# Fitting a minibinder to a response regulator receiver domain

An exposed helix that mixes hydrophobic and charged side chains poses a chemical problem. A binder gains by covering the hydrophobic ones, but pays for any charge it strips of water without supplying a partner. Our target, a response regulator receiver domain-containing protein from Ohtaekwangia, presents such a surface. Nothing here is measured: all structures and effects on binding are predictions.

The target sequence: MVAHSHTVLLVDDEPVFNFITESLLKRVNLVKEVYSVFNGREAMKLLQESFQGLHNIPSHIFLDLNMPIMNGFSFLEEFSKLPRDQKEDIKIIVVSSSENPSDIAKVKSYGVEDYISKPLSPDTLKEILQ

The starting minibinder, 80 residues long: SDAEEEKLLEKMFKRITSPEKLLKAFNEVRRVLARQGYFDLAKRIERLIKELAKNNKFDEKYVYELVKIIIEFIRELENQ

In silico complex, binder last:
Amino acid sequence: MVAHSHTVLLVDDEPVFNFITESLLKRVNLVKEVYSVFNGREAMKLLQESFQGLHNIPSHIFLDLNMPIMNGFSFLEEFSKLPRDQKEDIKIIVVSSSENPSDIAKVKSYGVEDYISKPLSPDTLKEILQ
Amino acid sequence: SDAEEEKLLEKMFKRITSPEKLLKAFNEVRRVLARQGYFDLAKRIERLIKELAKNNKFDEKYVYELVKIIIEFIRELENQ
Repeated sequence: MVAHSHTVLLVDDEPVFNFITESLLKRVNLVKEVYSVFNGREAMKLLQESFQGLHNIPSHIFLDLNMPIMNGFSFLEEFSKLPRDQKEDIKIIVVSSSENPSDIAKVKSYGVEDYISKPLSPDTLKEILQ
Repeated sequence: SDAEEEKLLEKMFKRITSPEKLLKAFNEVRRVLARQGYFDLAKRIERLIKELAKNNKFDEKYVYELVKIIIEFIRELENQ
């Protein structure tokens, strides 16, 4: 059986969203492992640990913008500073309730092309993870 | 499955321990449901919010009802 190949990191301060999204990810049967954290600082720590071999390196990061401690824009700024060979195989998907064009433009200025409204659907997840 | 529902219940009971956290969780789910056009499910949450406001006490029944609504929503998404 192919294809529980992806490791996914969910970064969102809303516990209900993380639970719903994790459940949907398991149902699309494309994901080997799901990590969930509640802010950008925890996300960056998990990434750094993964680069050290302590976890699987996420292939996809689903990133909320509005979080305490370290918000999504601050995470994108810190992610941009990572060496290219560490980050080039990691796809960031911004998942937000905001439809504000300036938020969308700012996300795209970091080179992130995927900006998706909450909630995620199984079809959207399949499209992203293929 | 019943196992997935039981896991979700356990996670929710651990995190939702007060009327304030319960109200926050209700509003998170209601907002998602309304944005996706699941208005009947959103109305079920609205009724739970009104009951919580009237009773002003945490009751485990609210967590069970919230989980039922979340599971029903996920099943509806899969049928899309």

The target's helix carries Pro15, Val16, Phe19, Ile20, Ser23, Leu24, Lys26 and Arg27, with Asp13, Glu14, Phe38 and the Lys118 to Pro122 stretch nearby. The binder meets this surface with helices 1, 2 and 4. Each mutant is built from, and compared with, the best design so far, called the incumbent.

## Helix 4 and its neighbors

For binding, the predicted call on L66M with E78M is strongly favorable. Binder Glu78 lay against target Arg27; methionine keeps that contact and adds Leu24 and Pro122, plausibly because a flexible, nonpolar chain suits this hydrophobic corner. Binder residue 66 has no steady contact before or after, though its contribution cannot be excluded. This mutant becomes the incumbent.

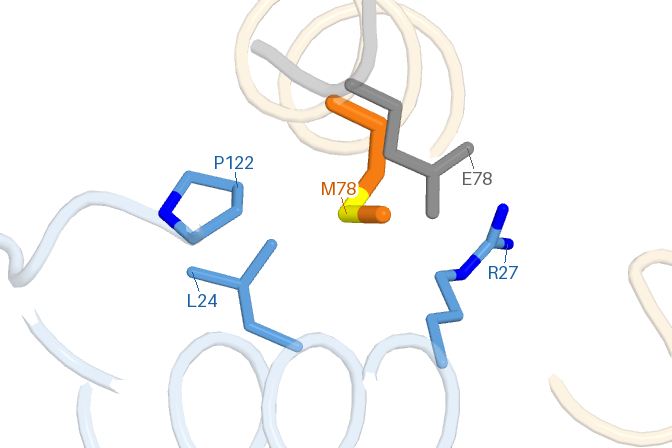
E78M beside target Leu24, Arg27 and Pro122, with the old side chain gray, the new one orange and target residues blue. Only one of the repeated predictions is pictured each time, with dashes for its possible hydrogen bonds; the description keeps to bonds found in a majority of the models.

Owing to L9D and F73I, the complex is predicted to weaken greatly. Binder Leu9 covered target Phe19, and binder Phe73 covered Ile20. The mutant cannot be placed reliably, so we can only infer that a charge beside an aromatic ring, the loss of the binder's own ring, or both are costly.

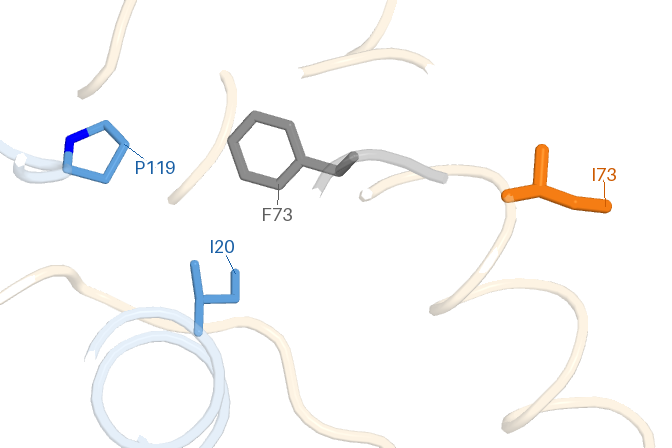
F73I, laid onto the earlier pose, near target Ile20 and Pro119.

Predicted binding strength for E5F with I74V is far lower than for the incumbent. Binder Glu5 touched target Phe19, hydrogen-bonded to Ser23 and formed a salt bridge with Arg27; phenylalanine holds none of these. Binder Ile74 spanned target Phe19, Ile20, Ser23 and Arg27, whereas the shorter valine reaches only Ile20. Either loss could matter.

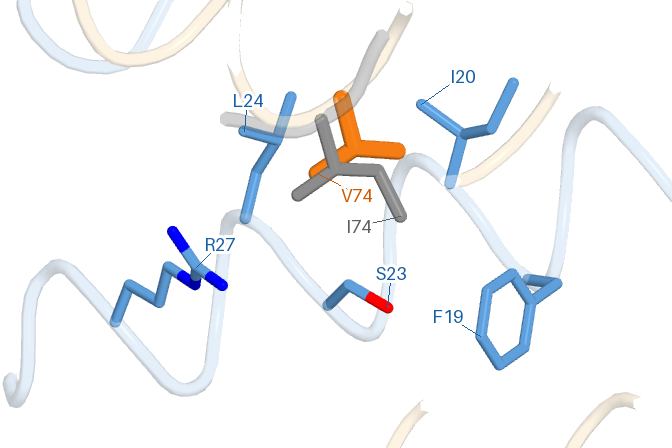
I74V among target Phe19, Ile20, Ser23, Leu24 and Arg27.

When E28N, V32I and L77E are modeled, the complex is about as stable as before. In the binder, Asn28 replaces a like-charge approach to target Glu14 with a hydrogen bond, but gives up Val16. Binder Ile32 reaches target Pro119, and binder residue 77 moves from Leu24 to Pro122. Gains and losses may cancel, and the incumbent stays.

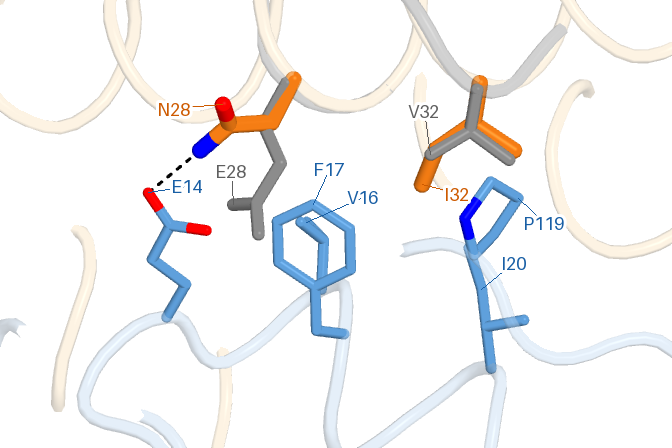
E28N and V32I near target Glu14, Val16, Phe17, Ile20 and Pro119, with the old binder laid onto the new pose.

With E5Q and I74M, predicted affinity drops sharply, and no trustworthy pose emerges. Glutamine cannot reproduce the salt bridge from binder Glu5 to target Arg27, while methionine reshapes the binder side chain lying over target Phe19 and Ile20. Again the two positions change together, so neither can be singled out.

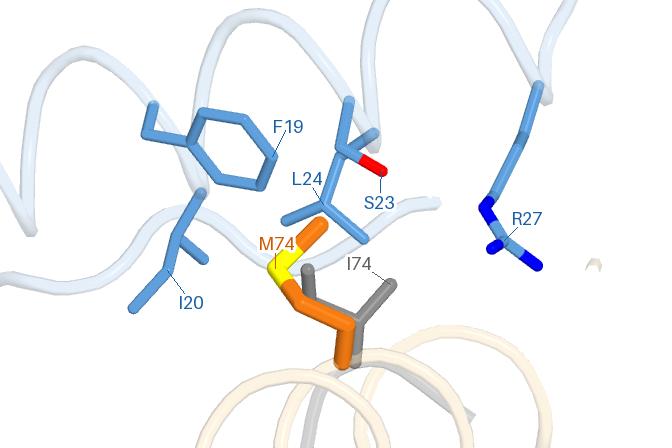
I74M, laid onto the earlier pose, among target Phe19, Ile20, Ser23, Leu24 and Arg27.

The computed verdict on Q36V with M78W is unfavorable. Binder Val36 still touches target Pro119 but lacks the amide that hydrogen-bonded to the Lys118 backbone. Binder Trp78 keeps target Arg27 and Pro122 while exchanging Leu24 for Val28, so the rigid ring may fit this corner less well than methionine.

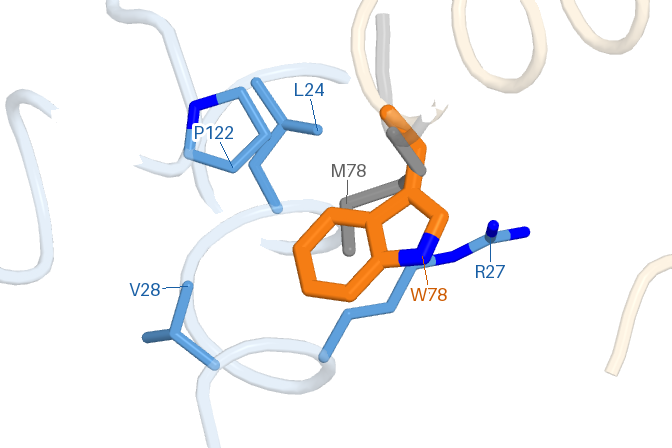
M78W beside target Leu24, Arg27, Val28 and Pro122.

Owing to S18T, V29A and I71S, the modeled complex strengthens greatly. Binder Ala29 touches target Val16 as valine did, binder Ser71 only grazes Phe19, and binder Thr18 has no steady partner. These contacts do not explain the gain, although binder helix 1 now adds packing on target Phe19, Glu22 and Ser23. All three mutations are carried forward.

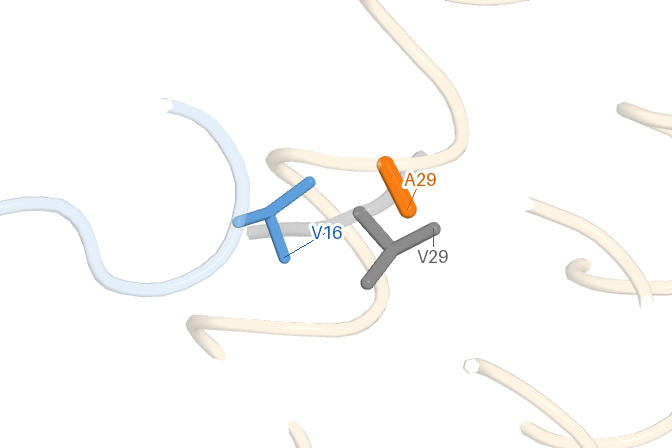
V29A next to target Val16.

## The target's Phe19 to Arg27 face

Predicted binding for A53K, I74V and R75D is about level with the incumbent, which stays. Binder Val74 trades target Phe19 for Ser23, binder Asp75 forms a salt bridge with Arg27 where arginine hardly touched it, and binder residue 53 remains out of contact. Valine is tolerable here, hinting that E5F drove the earlier loss, although the new bridge may be compensating.

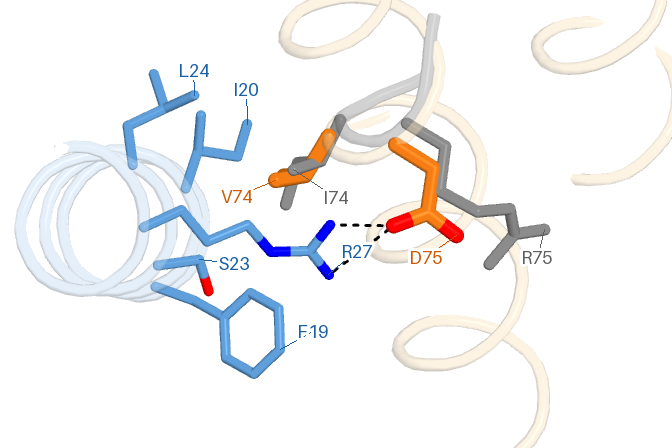
I74V and R75D near target Phe19, Ile20, Ser23, Leu24 and Arg27.

When R15N and I74H are modeled, the complex is destabilized. The binder shifts, and its residue 15 moves from target Phe38 to Pro15. Binder His74 keeps target Phe19 and hydrogen-bonds to Ser23, but loses Ile20 and Arg27. The new bond apparently does not repay the other changes.

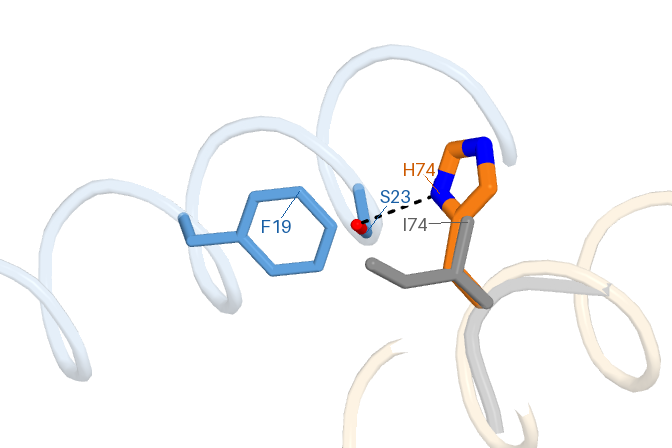
I74H beside target Phe19 and Ser23, with the old binder laid onto the new pose.

Given I74F and L77F, affinity will probably fall steeply. Binder Ile74 lay on target Phe19, Ile20 and Arg27, and binder Leu77 on Leu24 and Pro122. The mutant has no dependable pose; perhaps two rings a helical turn apart are too bulky for this face.

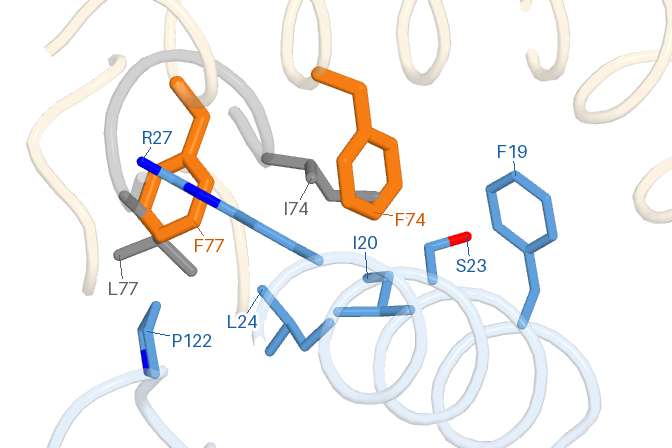
I74F and L77F near target Phe19, Ile20, Ser23, Leu24, Arg27 and Pro122.

## Helix 2 and the edges of the site

For I16F, E28I and L77V, the predicted call is strongly unfavorable. Binder residues 16 and 77 keep their partners, target Pro15 for the first and Leu24 and Pro122 for the second. Binder Glu28, despite neighboring target Glu14, hydrogen-bonded to the backbone of Val16 and Phe17. Isoleucine cannot do this, a likely cost, since backbone NH groups at a helix's start welcome an acceptor.

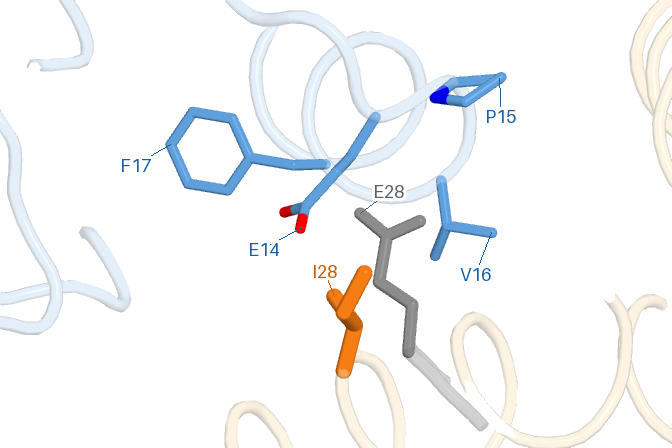
E28I beside target Glu14, Pro15, Val16 and Phe17.

With R31Q and M78L, the modeled complex holds much as before, and the incumbent stays. Binder Leu78 covers target Leu24, Arg27 and Pro122 just as methionine does. Binder Gln31 loses arginine's salt bridge to target Glu14, which seems dispensable, though new contacts from binder Met12 may offset it.

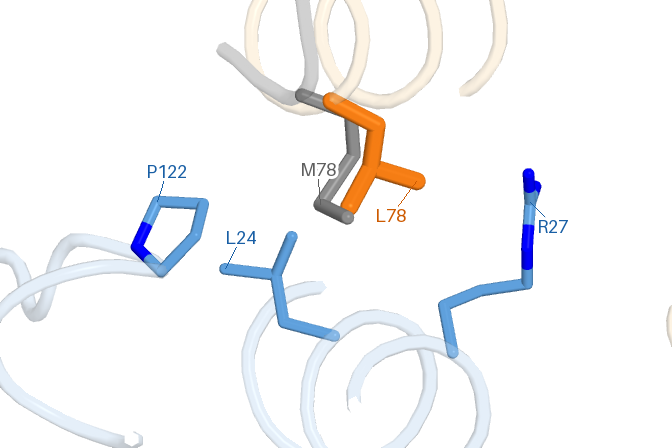
M78L beside target Leu24, Arg27 and Pro122.

Predicted binding for E4M with I70E is far weaker than for the incumbent, and the binder finds no reliable placement. Binder Glu4 only brushed target Lys26, whereas binder Ile70 covered Val16, Phe19 and Ile20. Burying a carboxylate in that hydrophobic patch is the likelier problem.

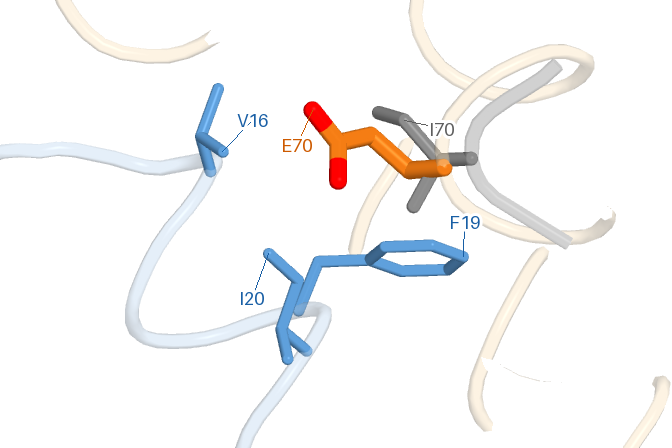
I70E against target Val16, Phe19 and Ile20.

When V32A, Q36T and I74E are modeled, the complex is stabilized. The binder shifts, and its Ala32 and Thr36 leave target Pro119 for Ile20 and Leu24, respectively. Binder Glu74 gives up target Ile20 and Arg27, but lies along Phe19 and Ser23 and pairs with Lys26. Binder Glu28 also gains a salt bridge, to target Lys118. Smaller helix 2 side chains may allow a seating in which both acids find partners. This mutant becomes the incumbent.

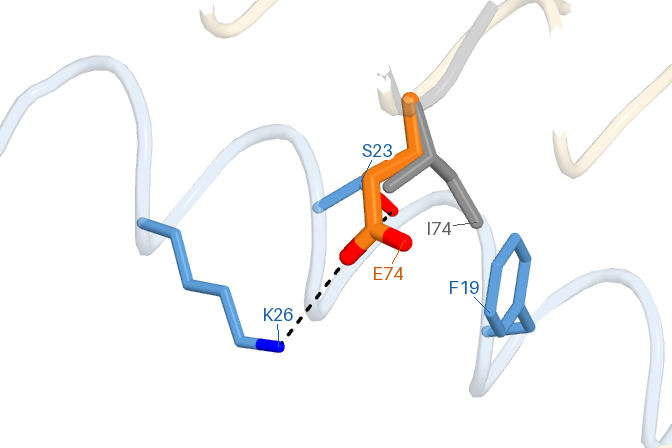
I74E with target Phe19, Ser23 and Lys26, the old binder laid onto the new pose.

## Positions 66 to 78 along helix 4

With M66P, F73Y and M78D, expected affinity decreases greatly, and no credible pose remains. In the incumbent, binder Met66 touches target Val16, binder Phe73 covers Ile20 and Leu24, and binder Met78 lies along Lys26 and Arg27. Proline may distort the helix, while the hydroxyl and carboxylate add polarity to packing positions.

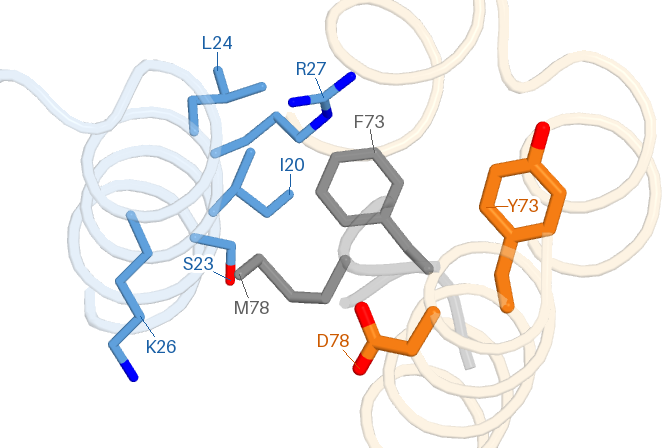
F73Y and M78D, laid onto the earlier pose, near target Ile20, Ser23, Leu24, Lys26 and Arg27.

The computed verdict on A25L, F73P and E74Q is strongly unfavorable. The pose moves, and binder Pro73 scarcely reaches target Ile20 and Leu24, which phenylalanine covered. Binder Gln74 keeps target Ser23 but loses Phe19 and the Lys26 salt bridge, while binder residue 25 stays marginal. Lost packing, lost charge and a strained helix could all contribute.

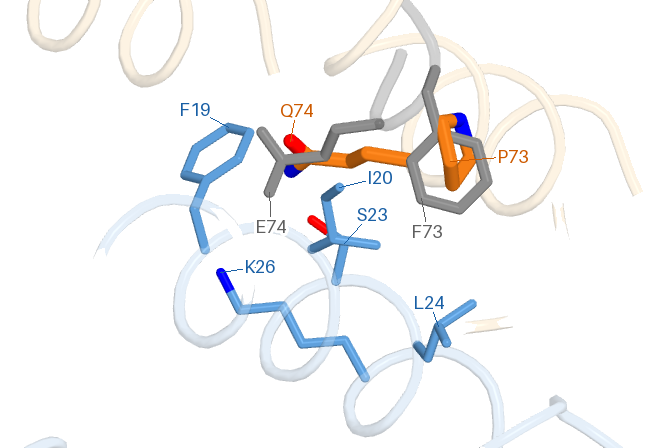
E74Q and F73P near target Phe19, Ile20, Ser23, Leu24 and Lys26.

Owing to E28N, E74V and R75D, the complex is predicted to weaken. Binder residues 28 and 74 lose their salt bridges to target Lys118 and Lys26. In a shifted pose, binder Val74 meets target Ser23, Leu24 and Arg27, and binder Asp75 pairs with Arg27. Each substitution appeared earlier in a neutral mutant, suggesting that its cost depends on the pose it disturbs.

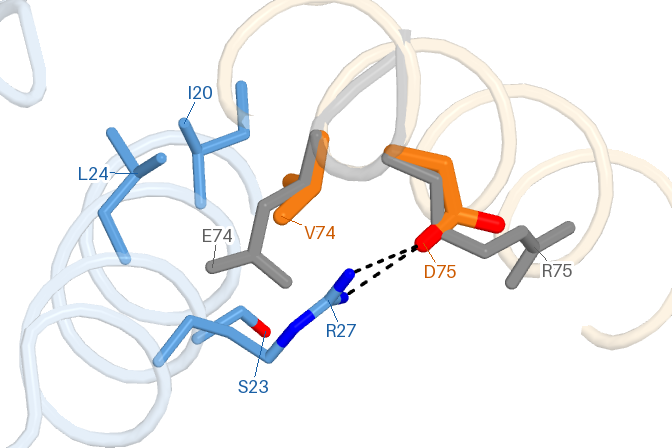
E74V and R75D near target Ile20, Ser23, Leu24 and Arg27, with the old binder laid onto the new pose.

Predicted binding strength for F39Y, I70M and F73Y is lower than for the incumbent. Binder residue 39 has no steady contact either way, and binder Met70 adds target Ile20 to Phe19. Binder Tyr73 keeps target Ile20 but loses Leu24, perhaps because its hydroxyl suits that nonpolar surface poorly.

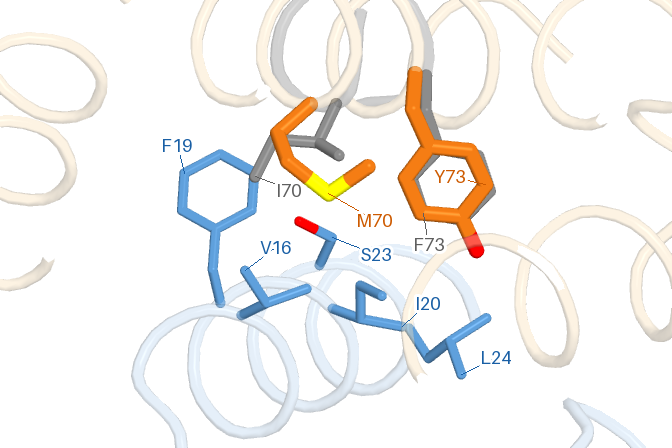
F73Y and I70M near target Val16, Phe19, Ile20, Ser23 and Leu24.

When M12H, I70W and E74I are modeled, the complex is severely destabilized. The pose shifts, and binder His12 leaves target Val16 for Asn18, Phe19 and a hydrogen bond to Glu22. Binder Trp70 spreads over target Val16, Phe19 and Ile20, and binder Ile74 reaches Ile20, Leu24 and Arg27. Yet the salt bridges to target Lys26 and Lys118 disappear, and broader contact apparently cannot replace the previous fit.

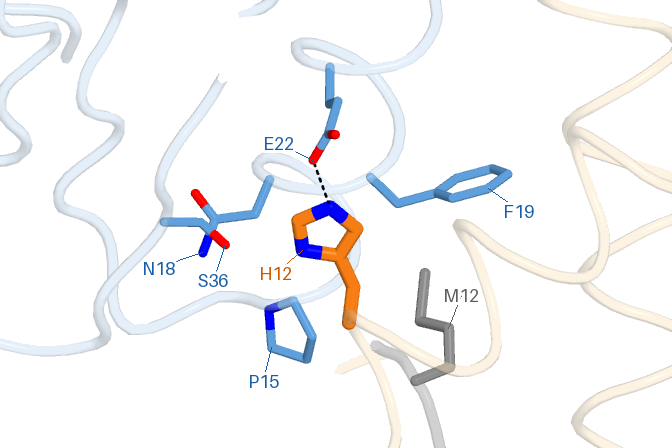
M12H near target Pro15, Asn18, Phe19, Glu22 and Ser36, with the old binder laid onto the new pose.

## What the target asks of a binder

The best design carries S18T, V29A, V32A, Q36T, L66M, I71S, I74E and E78M. Its modeled interface is confident, and it is predicted to bind far better than the start.

Its sequence: SDAEEEKLLEKMFKRITTPEKLLKAFNEARRALARTGYFDLAKRIERLIKELAKNNKFDEKYVYEMVKIISEFERELMNQ

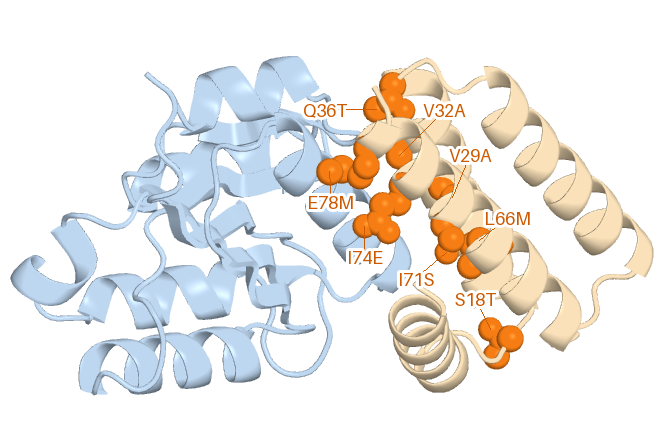
The final complex, with the target pale blue, the binder pale orange and side chains that differ from the start as orange spheres.

The predictions favor nonpolar cover for the target's Val16, Phe19, Ile20 and Leu24, supplied by binder Leu8, Met12, Met66, Ile70 and Phe73. Every mutant replacing Ile70 or Phe73 fares worse, though none changes either alone. Small side chains at binder positions 29, 32 and 36 accompany predicted gains, while Leu77 and an unbranched methionine at 78 pack toward the end of the target's helix. Leucine also serves at 78 in the earlier pose.

Charge is favored at the rim, where it finds a partner: binder Lys24 with target Asp13, Glu28 with Lys118, and Glu74 with Lys26, the last introduced together with Ala32 and Thr36. The predictions argue against acids over the hydrophobic center, proline or added bulky rings in helix 4, and giving up paired charges merely to touch more surface.